# A nanobody against a dinitrogenase cofactor biosynthesis protein

The starting design is a 123-residue nanobody that meets its target with both framework and CDR loops. The target is a dinitrogenase iron-molybdenum cofactor biosynthesis protein from a Candidatus Lokiarchaeota archaeon, possibly a single domain of it. All structures and binding effects here are predicted, and none is measured.

Target: MRKIIAIPANGPDLSDTISEHFGHCNYYLGVQINEDQTFEKTFSIQNNGHTGCMEPVMNLINKSVTEVIVGGIGGRPYMGFIQLGIPLNQGIVGRTVRENVELFINGKLTPLKDASCGGDPTHTHN

Starting nanobody: QVQLQESGGGLVQAGGSLRLTCALSERISSFIFLGWFRQPPGKEREFVASLISIGDSLHYTDSVKGRFTISRDNAENTLYLQMNSLKTEDTAVYYCAALRLLRGSPSGRETYWGQGTQVTVSS

Predicted complex (target, then binder):
Amino acid sequence: MRKIIAIPANGPDLSDTISEHFGHCNYYLGVQINEDQTFEKTFSIQNNGHTGCMEPVMNLINKSVTEVIVGGIGGRPYMGFIQLGIPLNQGIVGRTVRENVELFINGKLTPLKDASCGGDPTHTHN
Amino acid sequence: QVQLQESGGGLVQAGGSLRLTCALSERISSFIFLGWFRQPPGKEREFVASLISIGDSLHYTDSVKGRFTISRDNAENTLYLQMNSLKTEDTAVYYCAALRLLRGSPSGRETYWGQGTQVTVSS
């Protein structure tokens, strides 16, 4: 099955590192994973910082995103993805988008269980 | 074969109001997401408003907050967008969208789009 993975990133390219933050990242990158497990970037959305925390979640519907890889995510966008049935995967901060996609393809990323604002319980609810 | 049909667009002067309607060919309650998107001239389609049926969560893009209201009528299988205090910047083709979980589909989800209705706000 073809997958379209969204990844918050610090820059517009696969060689850029993933963001620590879903809502306050510089870019949202889209990567299509083909049935032969090759992949390519299919979109890059620059985050201008003028939107609420839920607008990025809703714009990913517009892009047919099937799963998301995050470095960290706040409670409201986390609950949005849960409500929409879009799986979240814990990415590895400090590594590139490309590296994180490769880890995802190889089954090396774990599903995200809770909102991950540094393990701070202030973001454990929506 | 889910079909969405928008209506209610047209030409209106700035400050005016329009109500967009999206008729769904299947039970509106079978969709977990209902929303409105718009495509301004020369720009990509962008989010406007949504209703996530679990928890009855409403969301709006900042530029329409306080002016637009999304709502639905379950008995009529209809989604609405009430647009008040229209601005020339609201000129766009407006699309309704609906998403449901679908066991057996490749992604487990399907999103359906309408054909769009033109809204033109003149100054």

Numbering is sequential along each chain. The nanobody's Phe33, Phe47, Ser50, Ile52 and His59 surround the target's Met58, while its Ile32 and Phe33 rest on the target's Leu84. Framework residues Glu44, Arg45 and Thr61 make polar contacts with the target's Lys63, Asn62 and Glu55, respectively.

Each trial changes the best nanobody so far, called the reference. The residues changed are always the nanobody's, and the partners they touch are the target's.

## The face over the target's helices

The first trial changes phenylalanine 33 to histidine in CDR1, serine 57 to tyrosine in CDR2 and proline 106 to glutamine in CDR3. Phe33 lies against Met58, Ile61 and Leu84, Ser57 grazes Gln83, and Pro106 touches Met1. In the prediction, this variant seems to bind far less strongly than the reference. No reliable pose emerges. A polar ring may suit this greasy patch poorly, but the three effects cannot be separated.

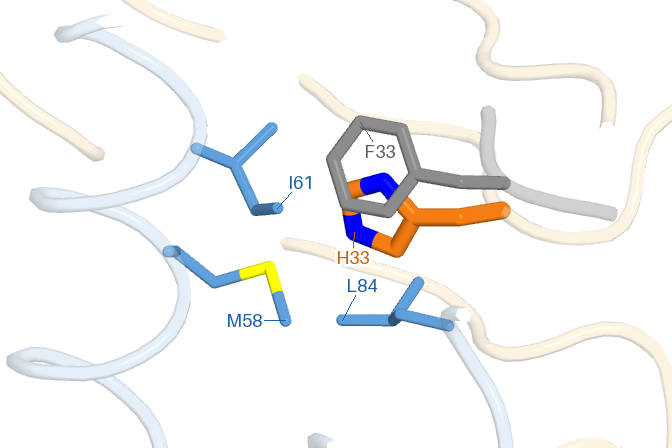
Phenylalanine 33 to histidine beside Met58, Ile61 and Leu84, with the old side chain gray, the new one orange and target residues blue. Each close-up shows one of several predicted models, with close polar atoms joined by dashes; some don't hold up in repeat predictions, and the text doesn't count them.

Next, serine 50, which sits against Met58, changes to lysine. Predicted binding comes out much weaker than for the reference. The model cannot place the nanobody with confidence, probably because a long, charged side chain fits badly beside the methionine.

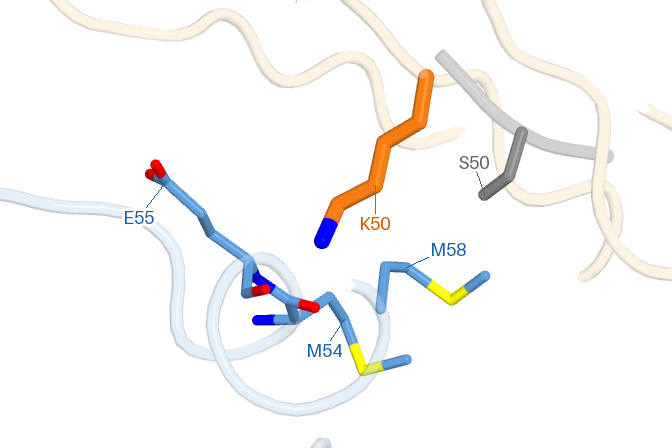
Serine 50 to lysine, with the target's Met54, Glu55 and Met58.

The third trial combines isoleucine 52 to arginine, isoleucine 54 to methionine and proline 106 to glutamate. Ile52 contacts Met58 and Gln83, the backbone of Ile54 hydrogen-bonds to Gln83, and Pro106 meets Met1. The variant underperforms the reference in predicted binding. Arg52 hydrogen-bonds to Gln83 but leaves Met58, the nanobody's Met54 only brushes Gln83, and Glu106 finds no lasting partner. Lost nonpolar packing may contribute.

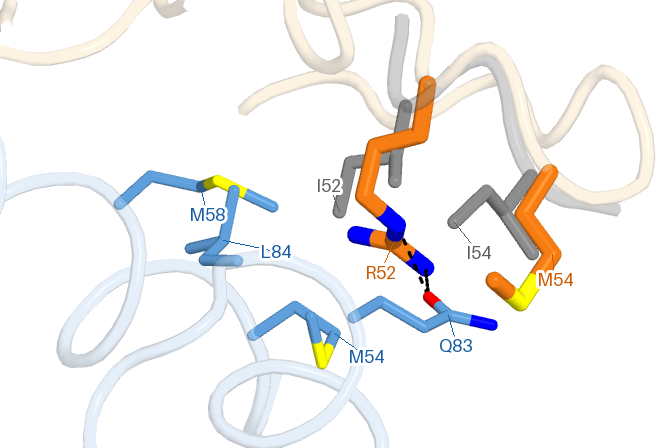
Isoleucine 52 to arginine and isoleucine 54 to methionine, near the target's Met58, Gln83 and Leu84.

Phenylalanine 33 to isoleucine is then paired with leucine 99 to arginine in CDR3. Both original residues face Ile61 and Leu84, Leu99 only lightly, and Phe33 also covers Met58. With these changes in place, modelled binding is far weaker than for the reference. No dependable pose results. A smaller side chain at 33, a charge beside the hydrophobic patch, or both could be responsible.

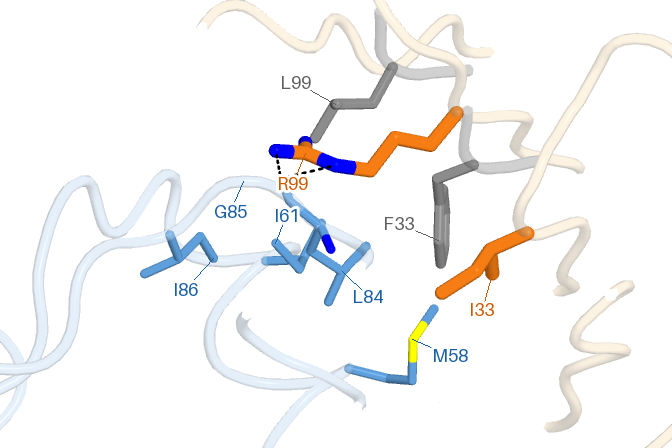
Phenylalanine 33 to isoleucine and leucine 99 to arginine, near the target's Met58, Ile61 and Leu84.

## The rim and CDR3

The fifth trial changes isoleucine 54 to alanine and leucine 101 to arginine. Ile54 holds Gln83 through its backbone, and Leu101 skims Leu84 and Gly85. This variant appears, by computation, to bind more strongly, and it becomes the reference. Ala54 keeps the hydrogen bond and packs against Gln83, Arg101 just reaches Gly85, and the nanobody's Arg109 gains a hydrogen bond to the Leu84 backbone. The rim may settle closer, though neither change can be credited alone.

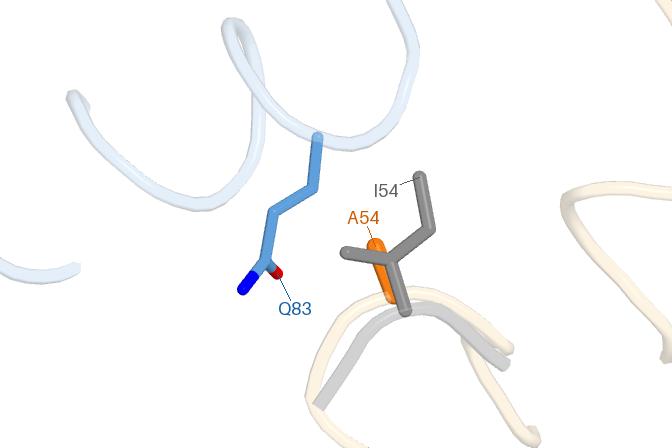
Isoleucine 54 to alanine, beside the target's Gln83.

Threonine 111, a CDR3 residue with no steady partner, next changes to glutamate. Computed binding comes out stronger than for the reference, so the change is kept. Glu111 rests against Ser64 and hydrogen-bonds to it, while the nanobody's Trp113 leaves Asn62. The longer side chain probably reaches a hydroxyl that threonine cannot.

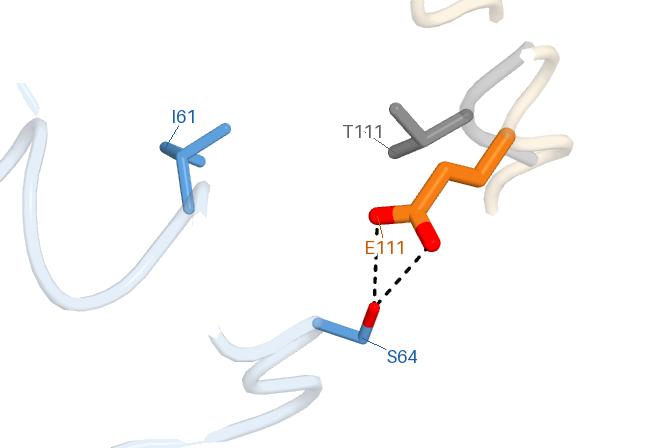
Threonine 111 to glutamate, with the target's Ile61 and Ser64.

The seventh trial makes three CDR3 changes: leucine 99 to phenylalanine, proline 106 to arginine and serine 107 to glycine. In this reference Leu99 touches Ile61, Pro106 has no stable contact and Ser107 lies on Pro87. The variant's predicted binding falls short of the reference. Phe99 stays on Ile61 and Gly107 grazes Gly85. Arg106 forms a salt bridge with Glu67, touches Pro87 and hydrogen-bonds to Asn89, and the nanobody's Gly108 pairs backbones with Gly85. However, its Ile32, Phe33 and Ser50 lose contacts with Leu84, Ile61 and Met58, respectively. Gains at the edge may not repay losses at the center.

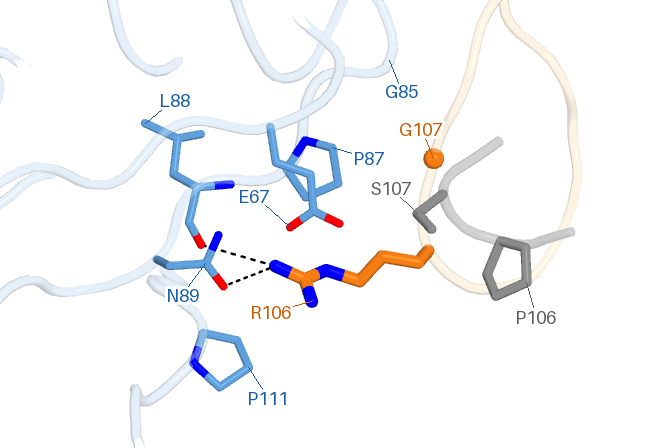
Proline 106 to arginine and serine 107 to glycine, near the target's Glu67, Gly85, Pro87 and Asn89.

Leucine 99, against Ile61, then changes to phenylalanine alone. With the ring in place, binding is predicted to be weaker than for the reference. Phe99 still touches Ile61, but Glu111 no longer packs against Ser64. The extra bulk may disturb CDR3 without earning a new partner.

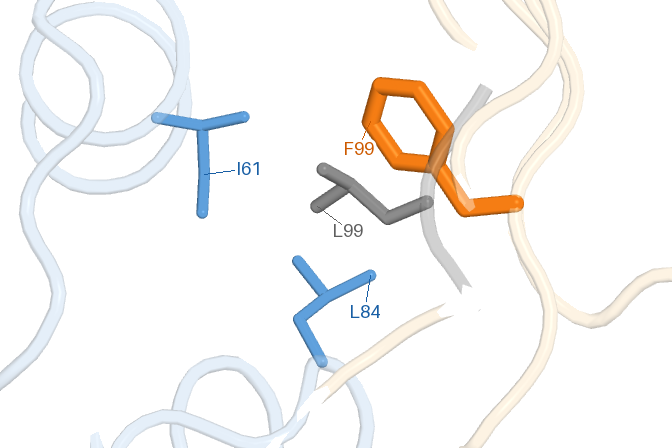
Leucine 99 to phenylalanine, beside the target's Ile61 and Leu84.

## The hydrophobic patch and its neighboring loops

The ninth trial changes phenylalanine 33 to leucine and glutamate 111 back to threonine. Phe33 spans Met58, Ile61 and Leu84, and Glu111 bonds to Ser64. The modelled variant seems to bind less strongly than the reference. Leu33 gives up Ile61, and Thr111 gives up Ser64 and only brushes Ile61. The nanobody also loses Arg45's bond to the Asn62 backbone and His59's contact with Met58. Undoing the earlier gain at 111 could explain the drop, so leucine's share is uncertain.

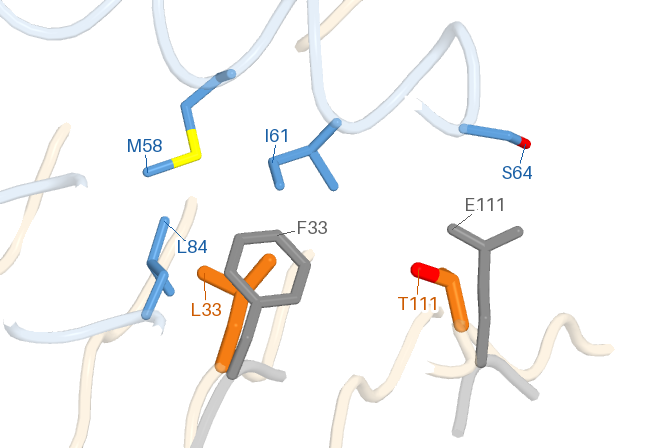
Phenylalanine 33 to leucine and glutamate 111 to threonine, with the target's Met58, Ile61, Ser64 and Leu84.

Phenylalanine 33 to serine and serine 50 to phenylalanine then swap two residues that both touch Met58. Computed binding comes out far below that of the reference. Phe50 reaches Met58 and Leu84, but Ser33 hardly meets Leu84, and the nanobody's Ile52 and His59 leave Met58. The relocated ring apparently cannot replace the original packing.

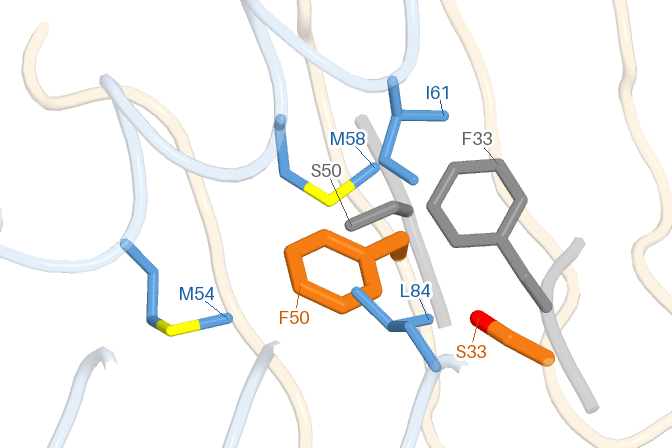
Phenylalanine 33 to serine and serine 50 to phenylalanine, near the target's Met58, Ile61 and Leu84.

Leucine 102, in CDR3 and without a lasting contact, changes to isoleucine. The variant's predicted binding parallels the reference, which stays as it is. Ile102 also finds no partner, so this conservative exchange probably leaves the interface undisturbed.

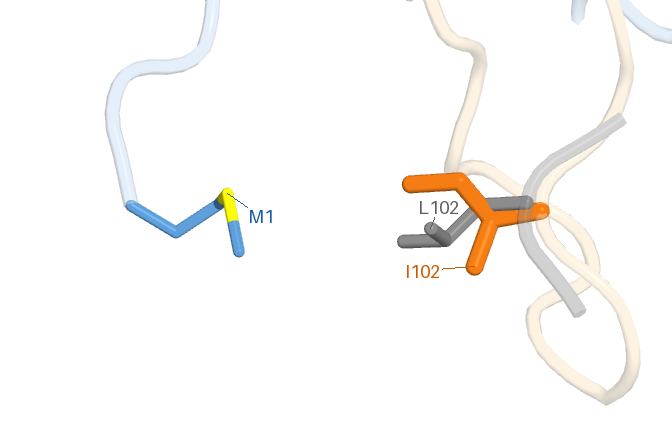
Leucine 102 to isoleucine, with the target's Met1.

The twelfth trial tests phenylalanine 33 to serine by itself, replacing the ring over Met58, Ile61 and Leu84. With serine in place, modelled binding is much weaker than for the reference. Ser33 only skims Met58 and Leu84, the nanobody's Ile52 and His59 again leave Met58, and its Arg45 loses the Asn62 backbone. Its Asp62 gains Thr51 and its Arg109 gains Ile61, but a small polar residue at 33 likely leaves the patch too poorly covered.

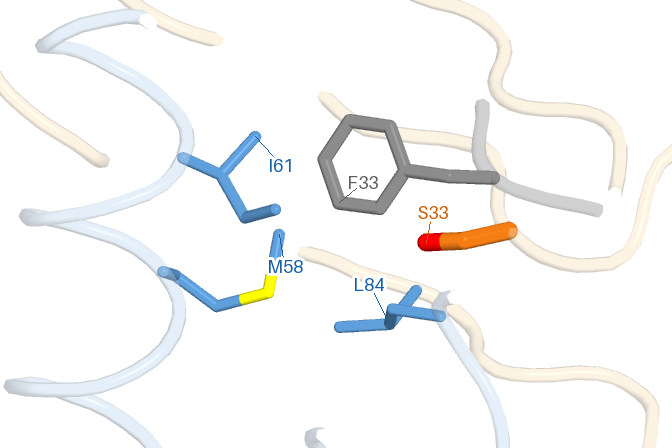
Phenylalanine 33 to serine, beside the target's Met58, Ile61 and Leu84.

Next come histidine 59 to proline, serine 107 to glycine and arginine 109 to tyrosine. His59 rests on the target's Met54 and Met58, and Ser107 on Pro87. Arg109 touches Ile86 and hydrogen-bonds to the backbones of Val65, Thr66 and Gly85. In the calculation, this variant appears to bind far less strongly than the reference. Its pose is unresolved. Proline may distort CDR2, and tyrosine cannot reproduce arginine's spread of hydrogen bonds, but neither effect is isolated.

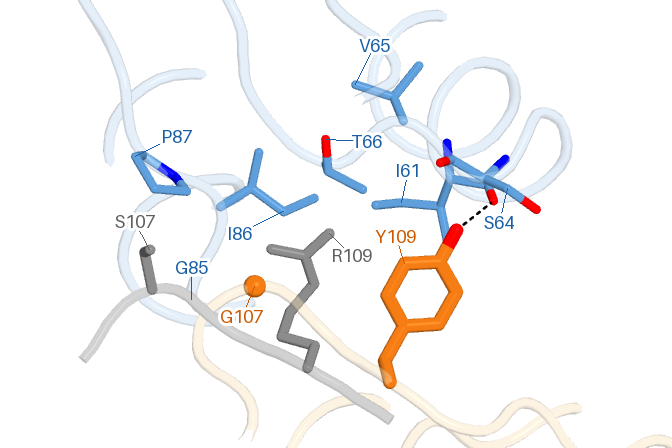
Arginine 109 to tyrosine and serine 107 to glycine, near the target's Val65, Thr66, Gly85, Ile86 and Pro87.

## The surface around the target's Leu84

The fourteenth trial changes isoleucine 32 to histidine, phenylalanine 33 to valine and isoleucine 52 to tryptophan. All three original residues touch Leu84. Phe33 also covers Met58 and Ile61, and Ile52 meets Met58 and Gln83. Predicted binding comes out stronger, and the variant becomes the reference. Trp52 spreads across the target's Met54, Val57, Met58, Gly80 and Leu84. Val33 keeps Met58 and Leu84, while His32 grazes Gln83 and Leu84.

Elsewhere on the nanobody, Phe37 gains Met58, Arg101 gains Leu84 and Gly108 bonds to Gly85. His59 leaves Met58, and the bonds from Glu111 to Ser64 and from Arg45 to the Asn62 backbone lapse. Tryptophan's broad ring plausibly makes up for the smaller residue at 33, though these changes are tested only together.

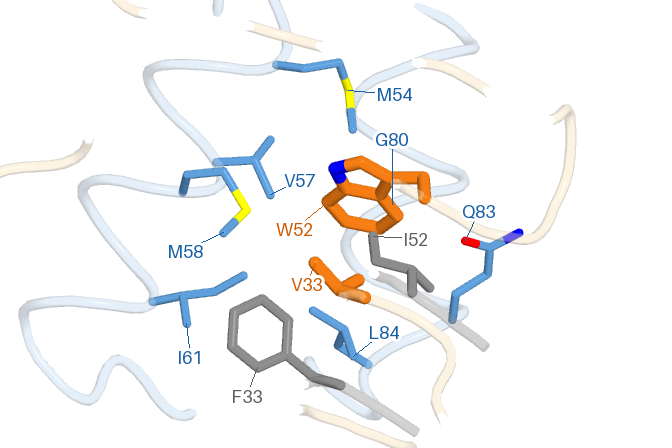
Isoleucine 52 to tryptophan and phenylalanine 33 to valine, with the target's Met54, Val57, Met58, Gly80 and Leu84.

Arginine 101 now lies against Leu84 and Gly85 and hydrogen-bonds to the Ile82 backbone. The fifteenth trial changes it to alanine. The variant's computed binding roughly matches the reference, which is retained. Ala101 keeps only Leu84, suggesting that arginine's other contacts add little.

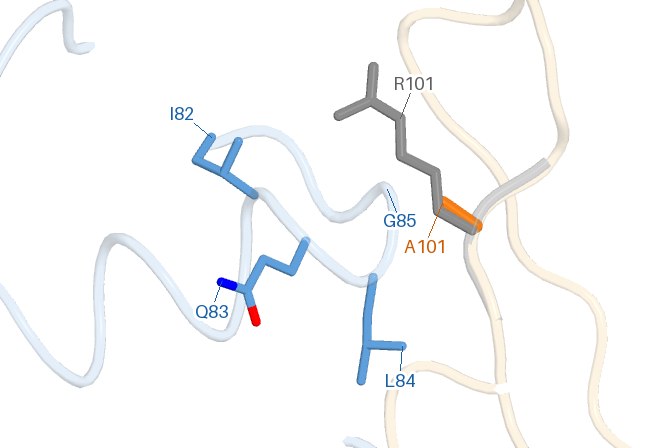
Arginine 101 to alanine, near the target's Ile82, Leu84 and Gly85.

## The interface as a whole

The best design comes from the fourteenth trial and carries His32, Val33, Trp52, Ala54, Arg101 and Glu111. It is predicted to bind far more strongly than the starting design, with a confidently modelled interface.

Final nanobody: QVQLQESGGGLVQAGGSLRLTCALSERISSFHVLGWFRQPPGKEREFVASLWSAGDSLHYTDSVKGRFTISRDNAENTLYLQMNSLKTEDTAVYYCAALRRLRGSPSGREEYWGQGTQVTVSS

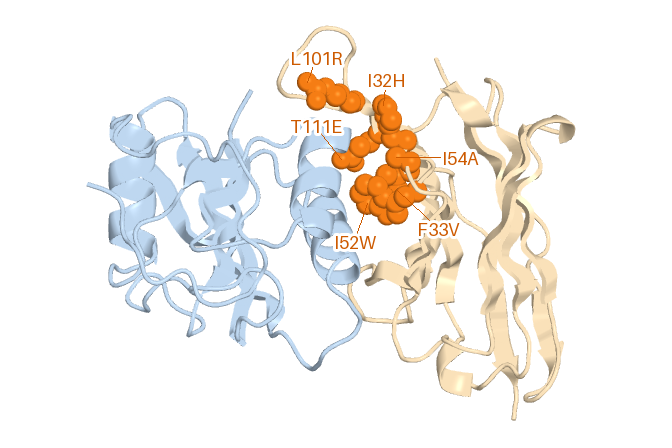
The final complex, with the target pale blue, the nanobody pale orange and side chains that differ from the start as orange spheres.

The predictions favor broad nonpolar cover over the target's Met58 and Leu84. On the nanobody, that means a hydrophobic residue at 33 and a large ring at 33 or 52, with Val33 and Trp52 paired in the best design. Small Ser50 and framework Phe37 and Phe47 complete the enclosure.

Around this center, the favored designs keep Glu44, Arg45 and Thr61 against the target's Lys63, Asn62 and Glu55, and Arg109 bonded to loop backbone. Glutamate at 111 helps when introduced, although its Ser64 bond does not persist. Positions 101 and 102 tolerate alanine and isoleucine, respectively. The predictions disfavor serine at 33, lysine at 50, phenylalanine at 99, and new polar contacts at the rim that come at the expense of central packing.